Fitting a Minibinder to a CYTH Domain

A surface that mixes hydrophobic side chains with charged groups and exposed backbone poses a chemical problem: a binder must cover the nonpolar parts without leaving buried polar atoms unpaired. The CYTH domain-containing protein of Fulvimarina pelagi offered such a surface to a 71-residue minibinder built of four strands. All structures and outcomes here were computed, so every verdict on binding is a prediction from a modeled interface.

Target sequence: MRESGVLAGIVLMAPDIEVHAILWKRGPKRKLPRFKVFARMPVGTGDRGETSFGMAQEIERKFLVKSDGWREEADEGTRIEQFYLFVAENRTCRVRIKDGETARLTVKTGTGIARGEYEIDIPTSDAEALRVARIGAAIEKTRYRVPLGKLTVEVDVFSGALEKLVLAEIEIPTVDHEVVLPDYLGREVMGDPAYTNARMALDGRPHGDTSS

Starting binder: RRRRRRRRRRYTEVQRVPLDDDTALFVRLTIDVVISSSGSGSRTITITVRVRARREGGRTEFEETETFTFR

Modelled complex:
């Protein structure tokens, strides 16, 4: 909990330098309490931009989806295929292919406050070559973006090994941000490891899931 | 008969991260993927992640490398 709300890309050795540019899209807000790895000078040199000292935090809530009402305002969807090369408690390596057109390799390391997330574009041909080395099942889903006021709901419709599973994620600006949940959302599953992509790739669809 | 026993691919990306109005951090991420095959046909994958960061116009201020191997 105390550590779960904080995600730094890489905890820097150099003081006051934050290295999470490529991987910090959804990290907690500013600075880890124990390491002041961020920032420009501690002397309060002009802090502009949304992410300077008000470091952007990408906080998500995750829900089962219980009905189809979201489809009326959804976009066209993005096809996502992903698979894991390695999954362990403190390390994962994942390849994700979007619409068959772009691919990314993501390496996550560490635990708690010292977590790193490194993501880099790779050629789609390389992603296909790596597929034979996957562990577990490939995750196949279509991600739709659905407006919700100023927020966006990402609705993932799974297929293949996880067929019939539908999950939604909502990125919120702060942990206390109030969200009027649309009627199509069901039980919140954020924090349940069974609903992580890595665990589902290895263990299949979570048990007792009756989402519609 | 295949000739490859060890295949290496290297991916590098540089991103500019603004720190404030006047300064930025350049972050270079390099990921090496090495896939090795033994005579028994087993396969080993080695991932090496290297991150280097420097202030714009400055010297390298941070560098870290992590390597892990799995099957």
């Amino acid at each position: 909990m105390r550590e779960s709300g904080v995600l730094a890309g890489i905890v820097l050795m150099a003081p006051d330098i934050e290295v999470h540019a490529i991987l910090w899209k959804r990290g907690p807000k500013r600075k880890l309490p124990r390491f002041k790895v961020f920032a420009r000078m501690p002397v309060g040199t002009g802090d502009r931009g949304e992410t300077s000292f008000g470091m952007a935090q990408e906080i998500e809530r995750k829900f089962l989806v219980k009905s189809d009402g979201w489809r009326e305002e959804a976009d066209e969807g993005t096809r996502i295929e992903q698979f894991y090369l390695f999954v362990a408690e403190n390390r994962t390596c994942r390849v994700r292919i979007k619409d068959g057109e772009t691919a990314r390799l993501t390496v996550k390391t560490g635990t708690g406050i010292a977590r790193g997330e490194y993501e880099i574009d790779i050629p789609t041909s390389d992603a296909e070559a790596l597929r034979v080395a996957r562990i577990g099942a490939a995750i196949e889903k279509t991600r739709y973006r659905v407006p919700l006021g100023k927020l966006t709901v990402e609705v993932d419709v799974f297929s293949g090994a996880l067929e019939k599973l539908v999950l939604a994620e909502i990125e919120i600006p702060t942990v206390d941000h109030e969200v009027v949940l649309p009627d199509y959302l069901g039980r919140e599953v954020m924090g349940d490891p069974a609903y992580t992509n890595a665990r589902m790739a290895l263990d299949g669809r979570p048990h007792g899931d009756t989402s519609s | 008969r295949r000739r490859r026993r060890r295949r290496r691919r290297r991916y590098t990306e540089v991103q500019r991260v603004p720190l404030d109005d006047d300064t930025a951090l350049f972050v270079r991420l390099t990921i090496d993927v090495v896939i090795s095959s033994s005579g028994s046909g087993s396969r080993t994958i080695t991932i090496t992640v290297r991150v280097r960061a420097r202030r714009e116009g400055g010297r390298t201020e941070f560098e870290e490398t992590e390597t892990f191997t799995f099957r």

Each design introduced mutations into the working design, the best binder found up to that point, and was compared with it.

The first design made p.Glu13Lys in strand 1, where the glutamate lay against target Ile120. It scored above the starting binder and became the working design. Lys13 kept that contact and added a hydrogen bond to the backbone of target Glu119. Lysine can donate a hydrogen bond to a carbonyl, as glutamate ordinarily cannot, which probably explained the gain.

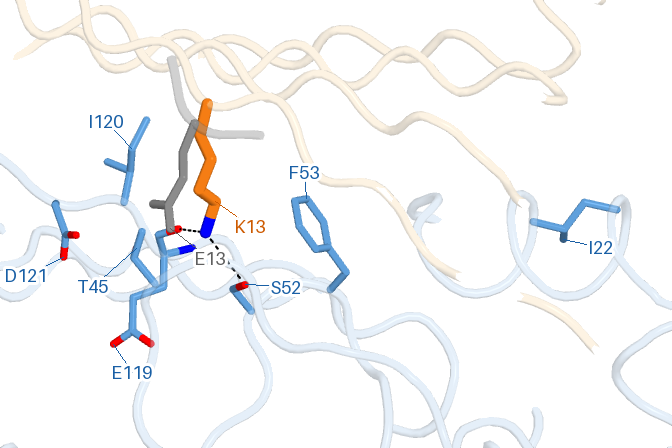
The p.Glu13Lys mutation near target Glu119 and Ile120, with the old side chain gray, the new one orange and target residues blue. Here and below, any dashes link polar atoms that lie close in one sampled model; the text goes by what most predictions agree on, which may be fewer bonds.

Next came p.Phe70Arg in strand 4, replacing a ring that touched target Phe86 and Arg91. This was predicted to improve binding and was kept. Arg70 still met Phe86 and formed hydrogen bonds to the backbone of target Leu85 and Ala133, taking over from binder Arg43, which switched to target Val132. Arginine seemed to suit the spot by combining a long stem for packing with a tip rich in hydrogen bond donors.

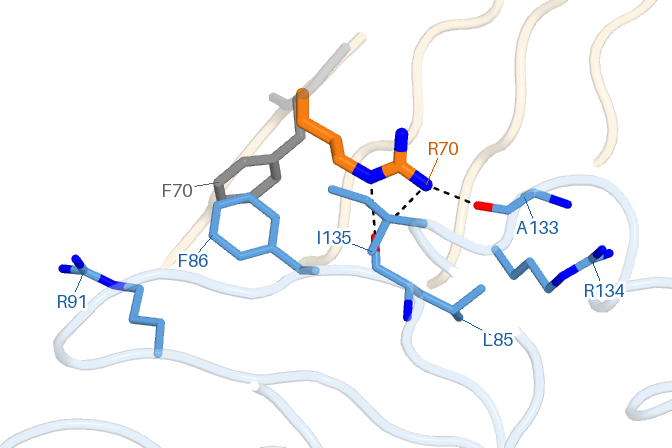
The p.Phe70Arg mutation with target Leu85, Phe86, Arg91 and Ala133.

The third design paired p.Arg16Glu with p.Phe68Ile. Arg16 had no lasting contact with the target, whereas Phe68 rested against target Phe86, Arg91 and Val107. The pair scored far below the working design and was discarded. Glu16 also made no lasting contact, and Ile68 no longer reached Val107. Loss of the broad ring was a plausible cause, although the charge reversal could have contributed.

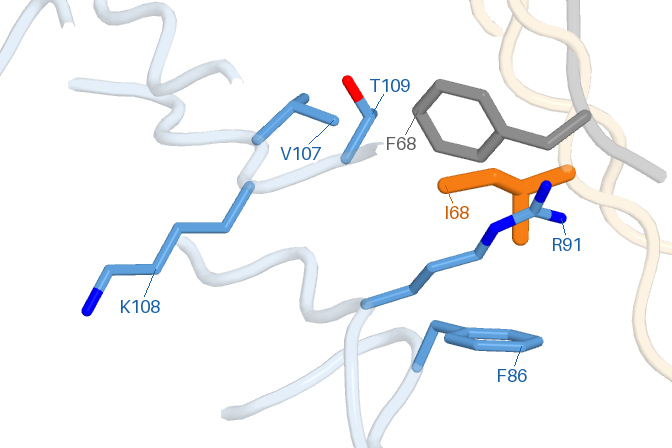
The p.Phe68Ile mutation with target Phe86, Arg91 and Val107.

The same ring was replaced by p.Phe68Pro, together with p.Leu19Phe at a position that did not engage the target. By the model, this binder was much less likely to bind, and it was dropped. It adopted a different pose, with Phe19 against target Thr51 and Pro68 out of contact. Proline lacks both the ring's surface and the amide hydrogen used in strand pairing. Suspicion again fell on position 68, though neither design changed it alone.

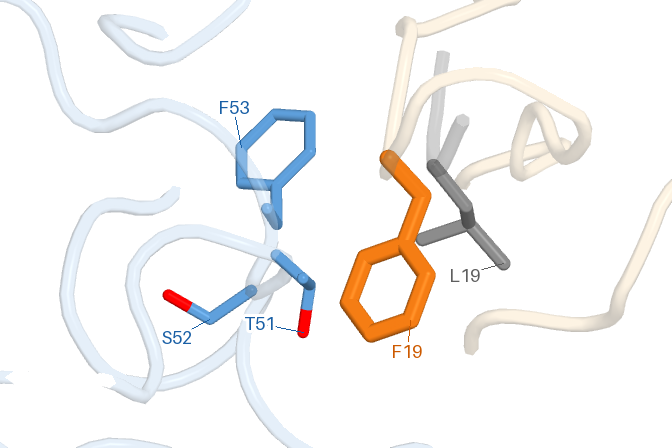
The p.Leu19Phe mutation near target Thr51, with the old binder overlaid on the new pose.

In strand 3, p.Val49Pro replaced a valine that touched target Val107 and Tyr118. The mutation was predicted to impair binding and was rejected. Pro49 retained only Tyr118. Valine's branched side chain favors strands, so the exchange probably cost backbone regularity as well as hydrophobic contact.

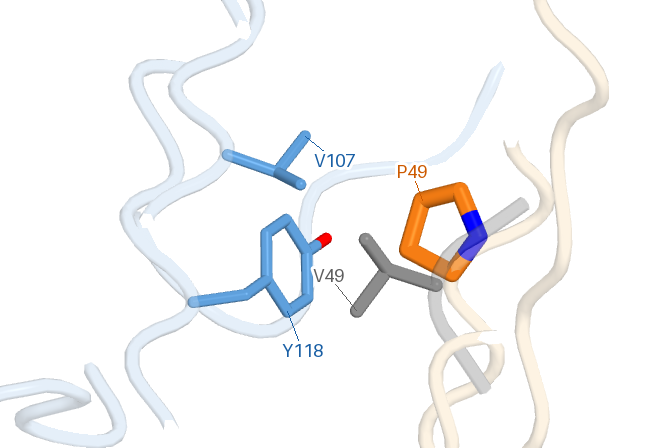
The p.Val49Pro mutation with target Val107 and Tyr118.

The sixth design combined p.Arg9Phe and p.Tyr11Trp in strand 1. Arg9 had formed a salt bridge with target Asp126 and touched target Leu130. Tyr11 had hydrogen-bonded to the same aspartate while lying among target Leu105, Ile120, Ile122 and Pro123. The combination was more likely to bind, by the model, and became the working design.

Phe9 gave up the salt bridge but lay across target Asp126, Ala129 and Leu130. Trp11 preserved the hydrogen bond and exchanged its contact with Pro123 for one with Leu130. Together the rings probably covered the nonpolar face of this target helix better while still giving Asp126 a partner. Their separate contributions were unknown.

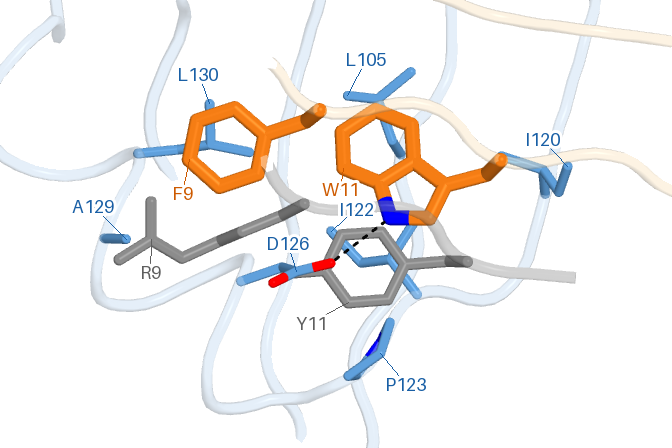
The p.Arg9Phe and p.Tyr11Trp mutations with target Ile120, Asp126, Ala129 and Leu130.

With p.Phe62Tyr, a hydroxyl was added to a strand 4 ring that touched target Leu7 and Phe35. The design scored level with the working design, which was retained. Tyr62 met target Val37 and Phe38 instead, apparently trading one nonpolar contact surface for a comparable one.

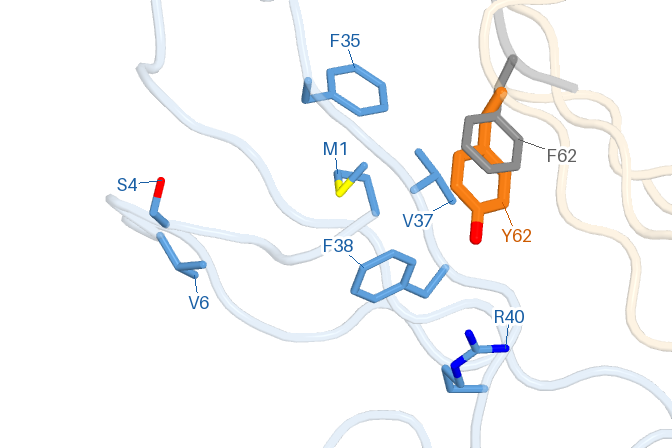
The p.Phe62Tyr mutation near target Phe35, Val37 and Phe38.

Two tyrosines followed, p.Ile45Tyr and p.Thr69Tyr. Ile45 had sat against target Ala133, and Thr69 had only grazed target Phe86. Binding was predicted to suffer, and neither mutation was kept. The tyrosines made much the same contacts as their predecessors, but binder Ile35 and Arg43 lost touch with Ala133, and Arg43 lost its bond to target Val132. A bulky Tyr45 may have crowded its neighbors, although Tyr69 could not be excluded as the cause.

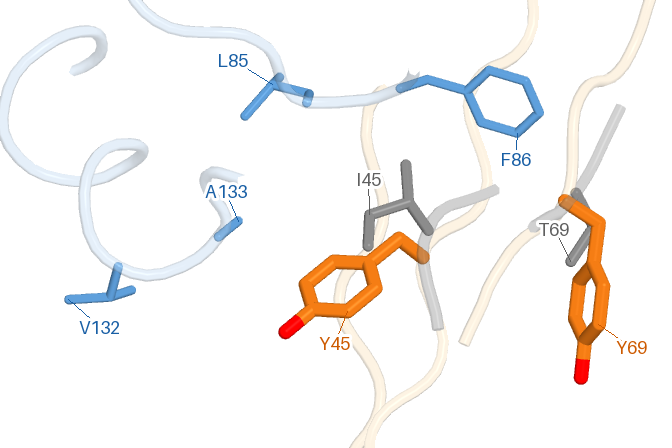
The p.Ile45Tyr and p.Thr69Tyr mutations with target Leu85, Phe86, Val132 and Ala133.

The ninth design made p.Arg43Phe, removing the arginine that bonded to the backbone of target Val132 and touched target Ala133. Predicted binding was essentially unchanged, so Arg43 stayed. Phe43 leaned on both residues without a hydrogen bond, suggesting that the bond was dispensable.

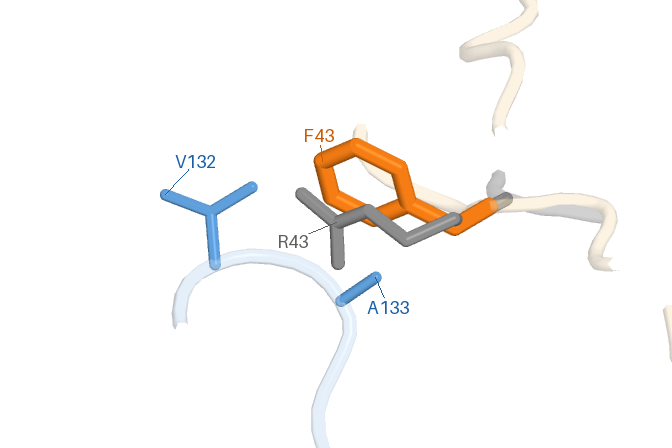
The p.Arg43Phe mutation with target Val132 and Ala133, the old binder overlaid on the new pose.

The mutation p.Ile45Val shortened another side chain in contact with target Ala133. It scored about the same as the working design and was not adopted. Val45 only brushed target Leu85 and Ala133, so close packing here seemed to contribute little.

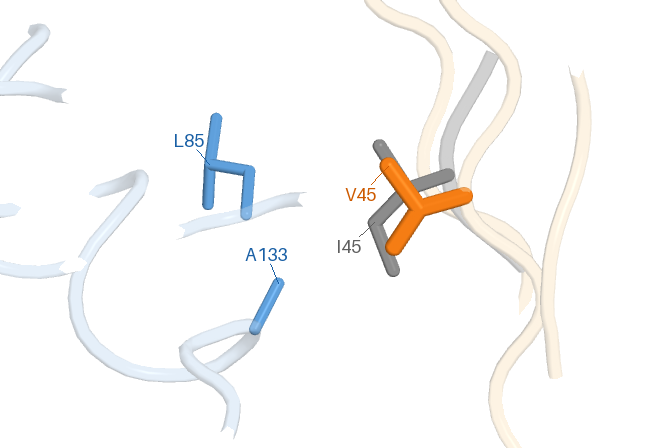
The p.Ile45Val mutation with target Leu85 and Ala133.

Another design joined p.Arg43Asn to p.Phe62Tyr, altering both the arginine at target Val132 and Ala133 and the ring at target Leu7 and Phe35. It was about as likely to bind, by the model, and was set aside. Asn43 scarcely reached Val132, while Tyr62 touched target Phe35, Lys36 and Val37 and hydrogen-bonded to the backbone of Phe35 and Val37. A gain may have offset a loss, but the single mutations suggested that both positions were simply tolerant.

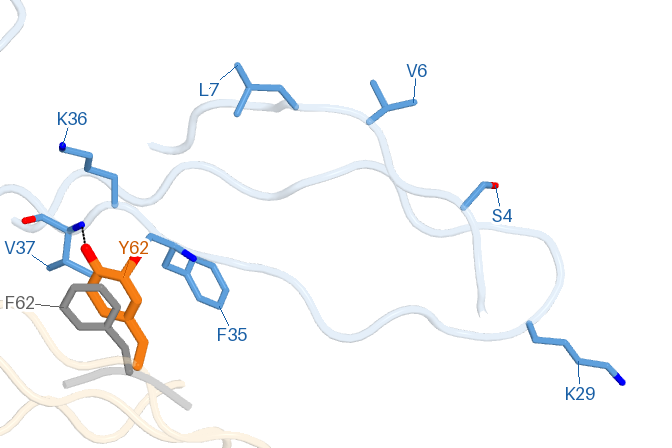
The p.Phe62Tyr mutation with target Leu7, Phe35, Lys36 and Val37.

The twelfth design tried p.Phe62Tyr with p.Ala53Val. Phe62 had its contacts with target Leu7 and Phe35, and Ala53 had none that persisted. The score hardly moved, and the working design stood. Neither new side chain held a contact with the target. Tyr62 had now behaved differently in each model without changing the outcome, which argued against relying on any of its contacts.

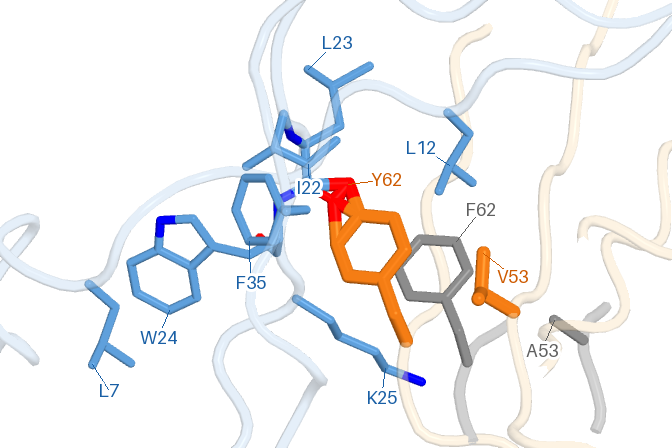
The p.Ala53Val and p.Phe62Tyr mutations near target Leu7, Leu12 and Phe35.

Back in strand 1, p.Thr12Val replaced a threonine that just skimmed target Ile120. No real change in binding was predicted, and the threonine remained. Val12 made the same glancing contact, probably because this position, between binder Trp11 and Lys13, faced the other side of the strand.

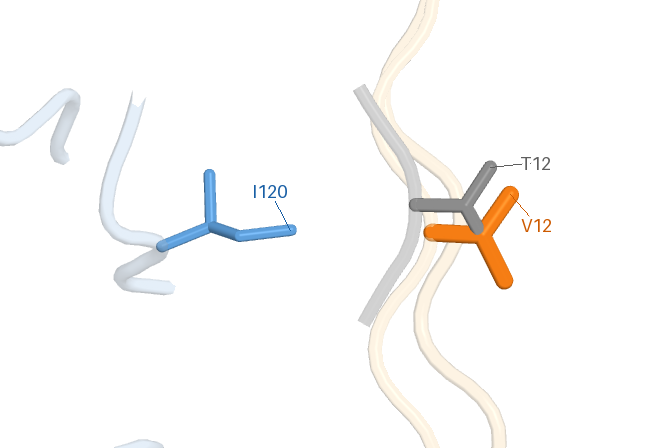
The p.Thr12Val mutation beside target Ile120.

Then p.Ser37Thr accompanied p.Arg43Asn. Ser37 lay clear of the target, while Arg43 engaged target Val132 and Ala133. This design scored on a par with the working design and was not carried forward. Thr37 stayed clear and Asn43 touched both target residues only lightly, further evidence that position 43 needed neither length nor charge.

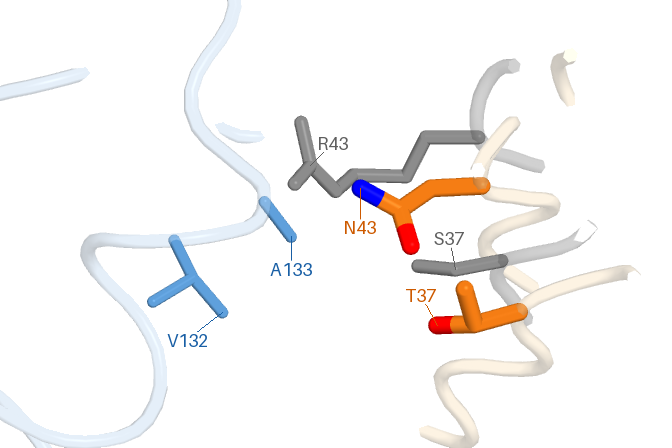
The p.Ser37Thr and p.Arg43Asn mutations with target Val132 and Ala133.

The mutation p.Gly39Pro altered a binder loop residue with no persistent target contact. The model found it neither more nor less likely to bind, and the glycine was retained. Pro39 also stayed off the target. A loop outside the interface presumably accommodated proline more easily than a contacting strand had.

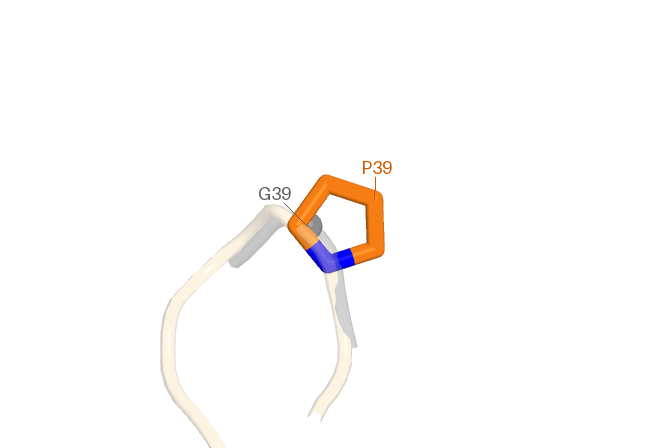
The p.Gly39Pro mutation, with the old binder overlaid on the new pose and no target residue near enough to draw.

The best binder overall was therefore the sixth design, carrying p.Arg9Phe, p.Tyr11Trp, p.Glu13Lys and p.Phe70Arg. It scored far above the starting binder, and its interface was predicted with confidence.

Final binder: RRRRRRRRFRWTKVQRVPLDDDTALFVRLTIDVVISSSGSGSRTITITVRVRARREGGRTEFEETETFTRR

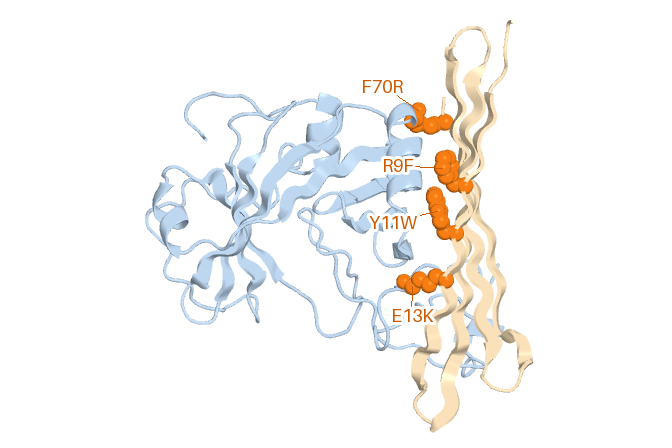
The final complex, with the target pale blue, the binder pale orange and the mutated side chains as orange spheres.

For this target, the predictions favored nonpolar cover combined with well-placed hydrogen bond donors. They favored aromatic rings at binder positions 9 and 11, taken together, over the target surface from Leu105 and Ile120 to Leu130, with position 11 still bonding to target Asp126. They also favored long, basic donors at positions 13 and 70, reaching the target backbone at Glu119 and at Leu85 and Ala133, respectively. Binder Val49 against target Val107 and Tyr118 was worth preserving, as, probably, was binder Phe68 against target Phe86, Arg91 and Val107.

The substitutions tried at binder positions 12, 37, 39, 43, 53 and 62 offered no predicted advantage, and position 45 accepted either isoleucine or valine. The predictions argued against proline in the contacting strands and, less certainly, against a smaller residue at position 68 or paired tyrosines at positions 45 and 69.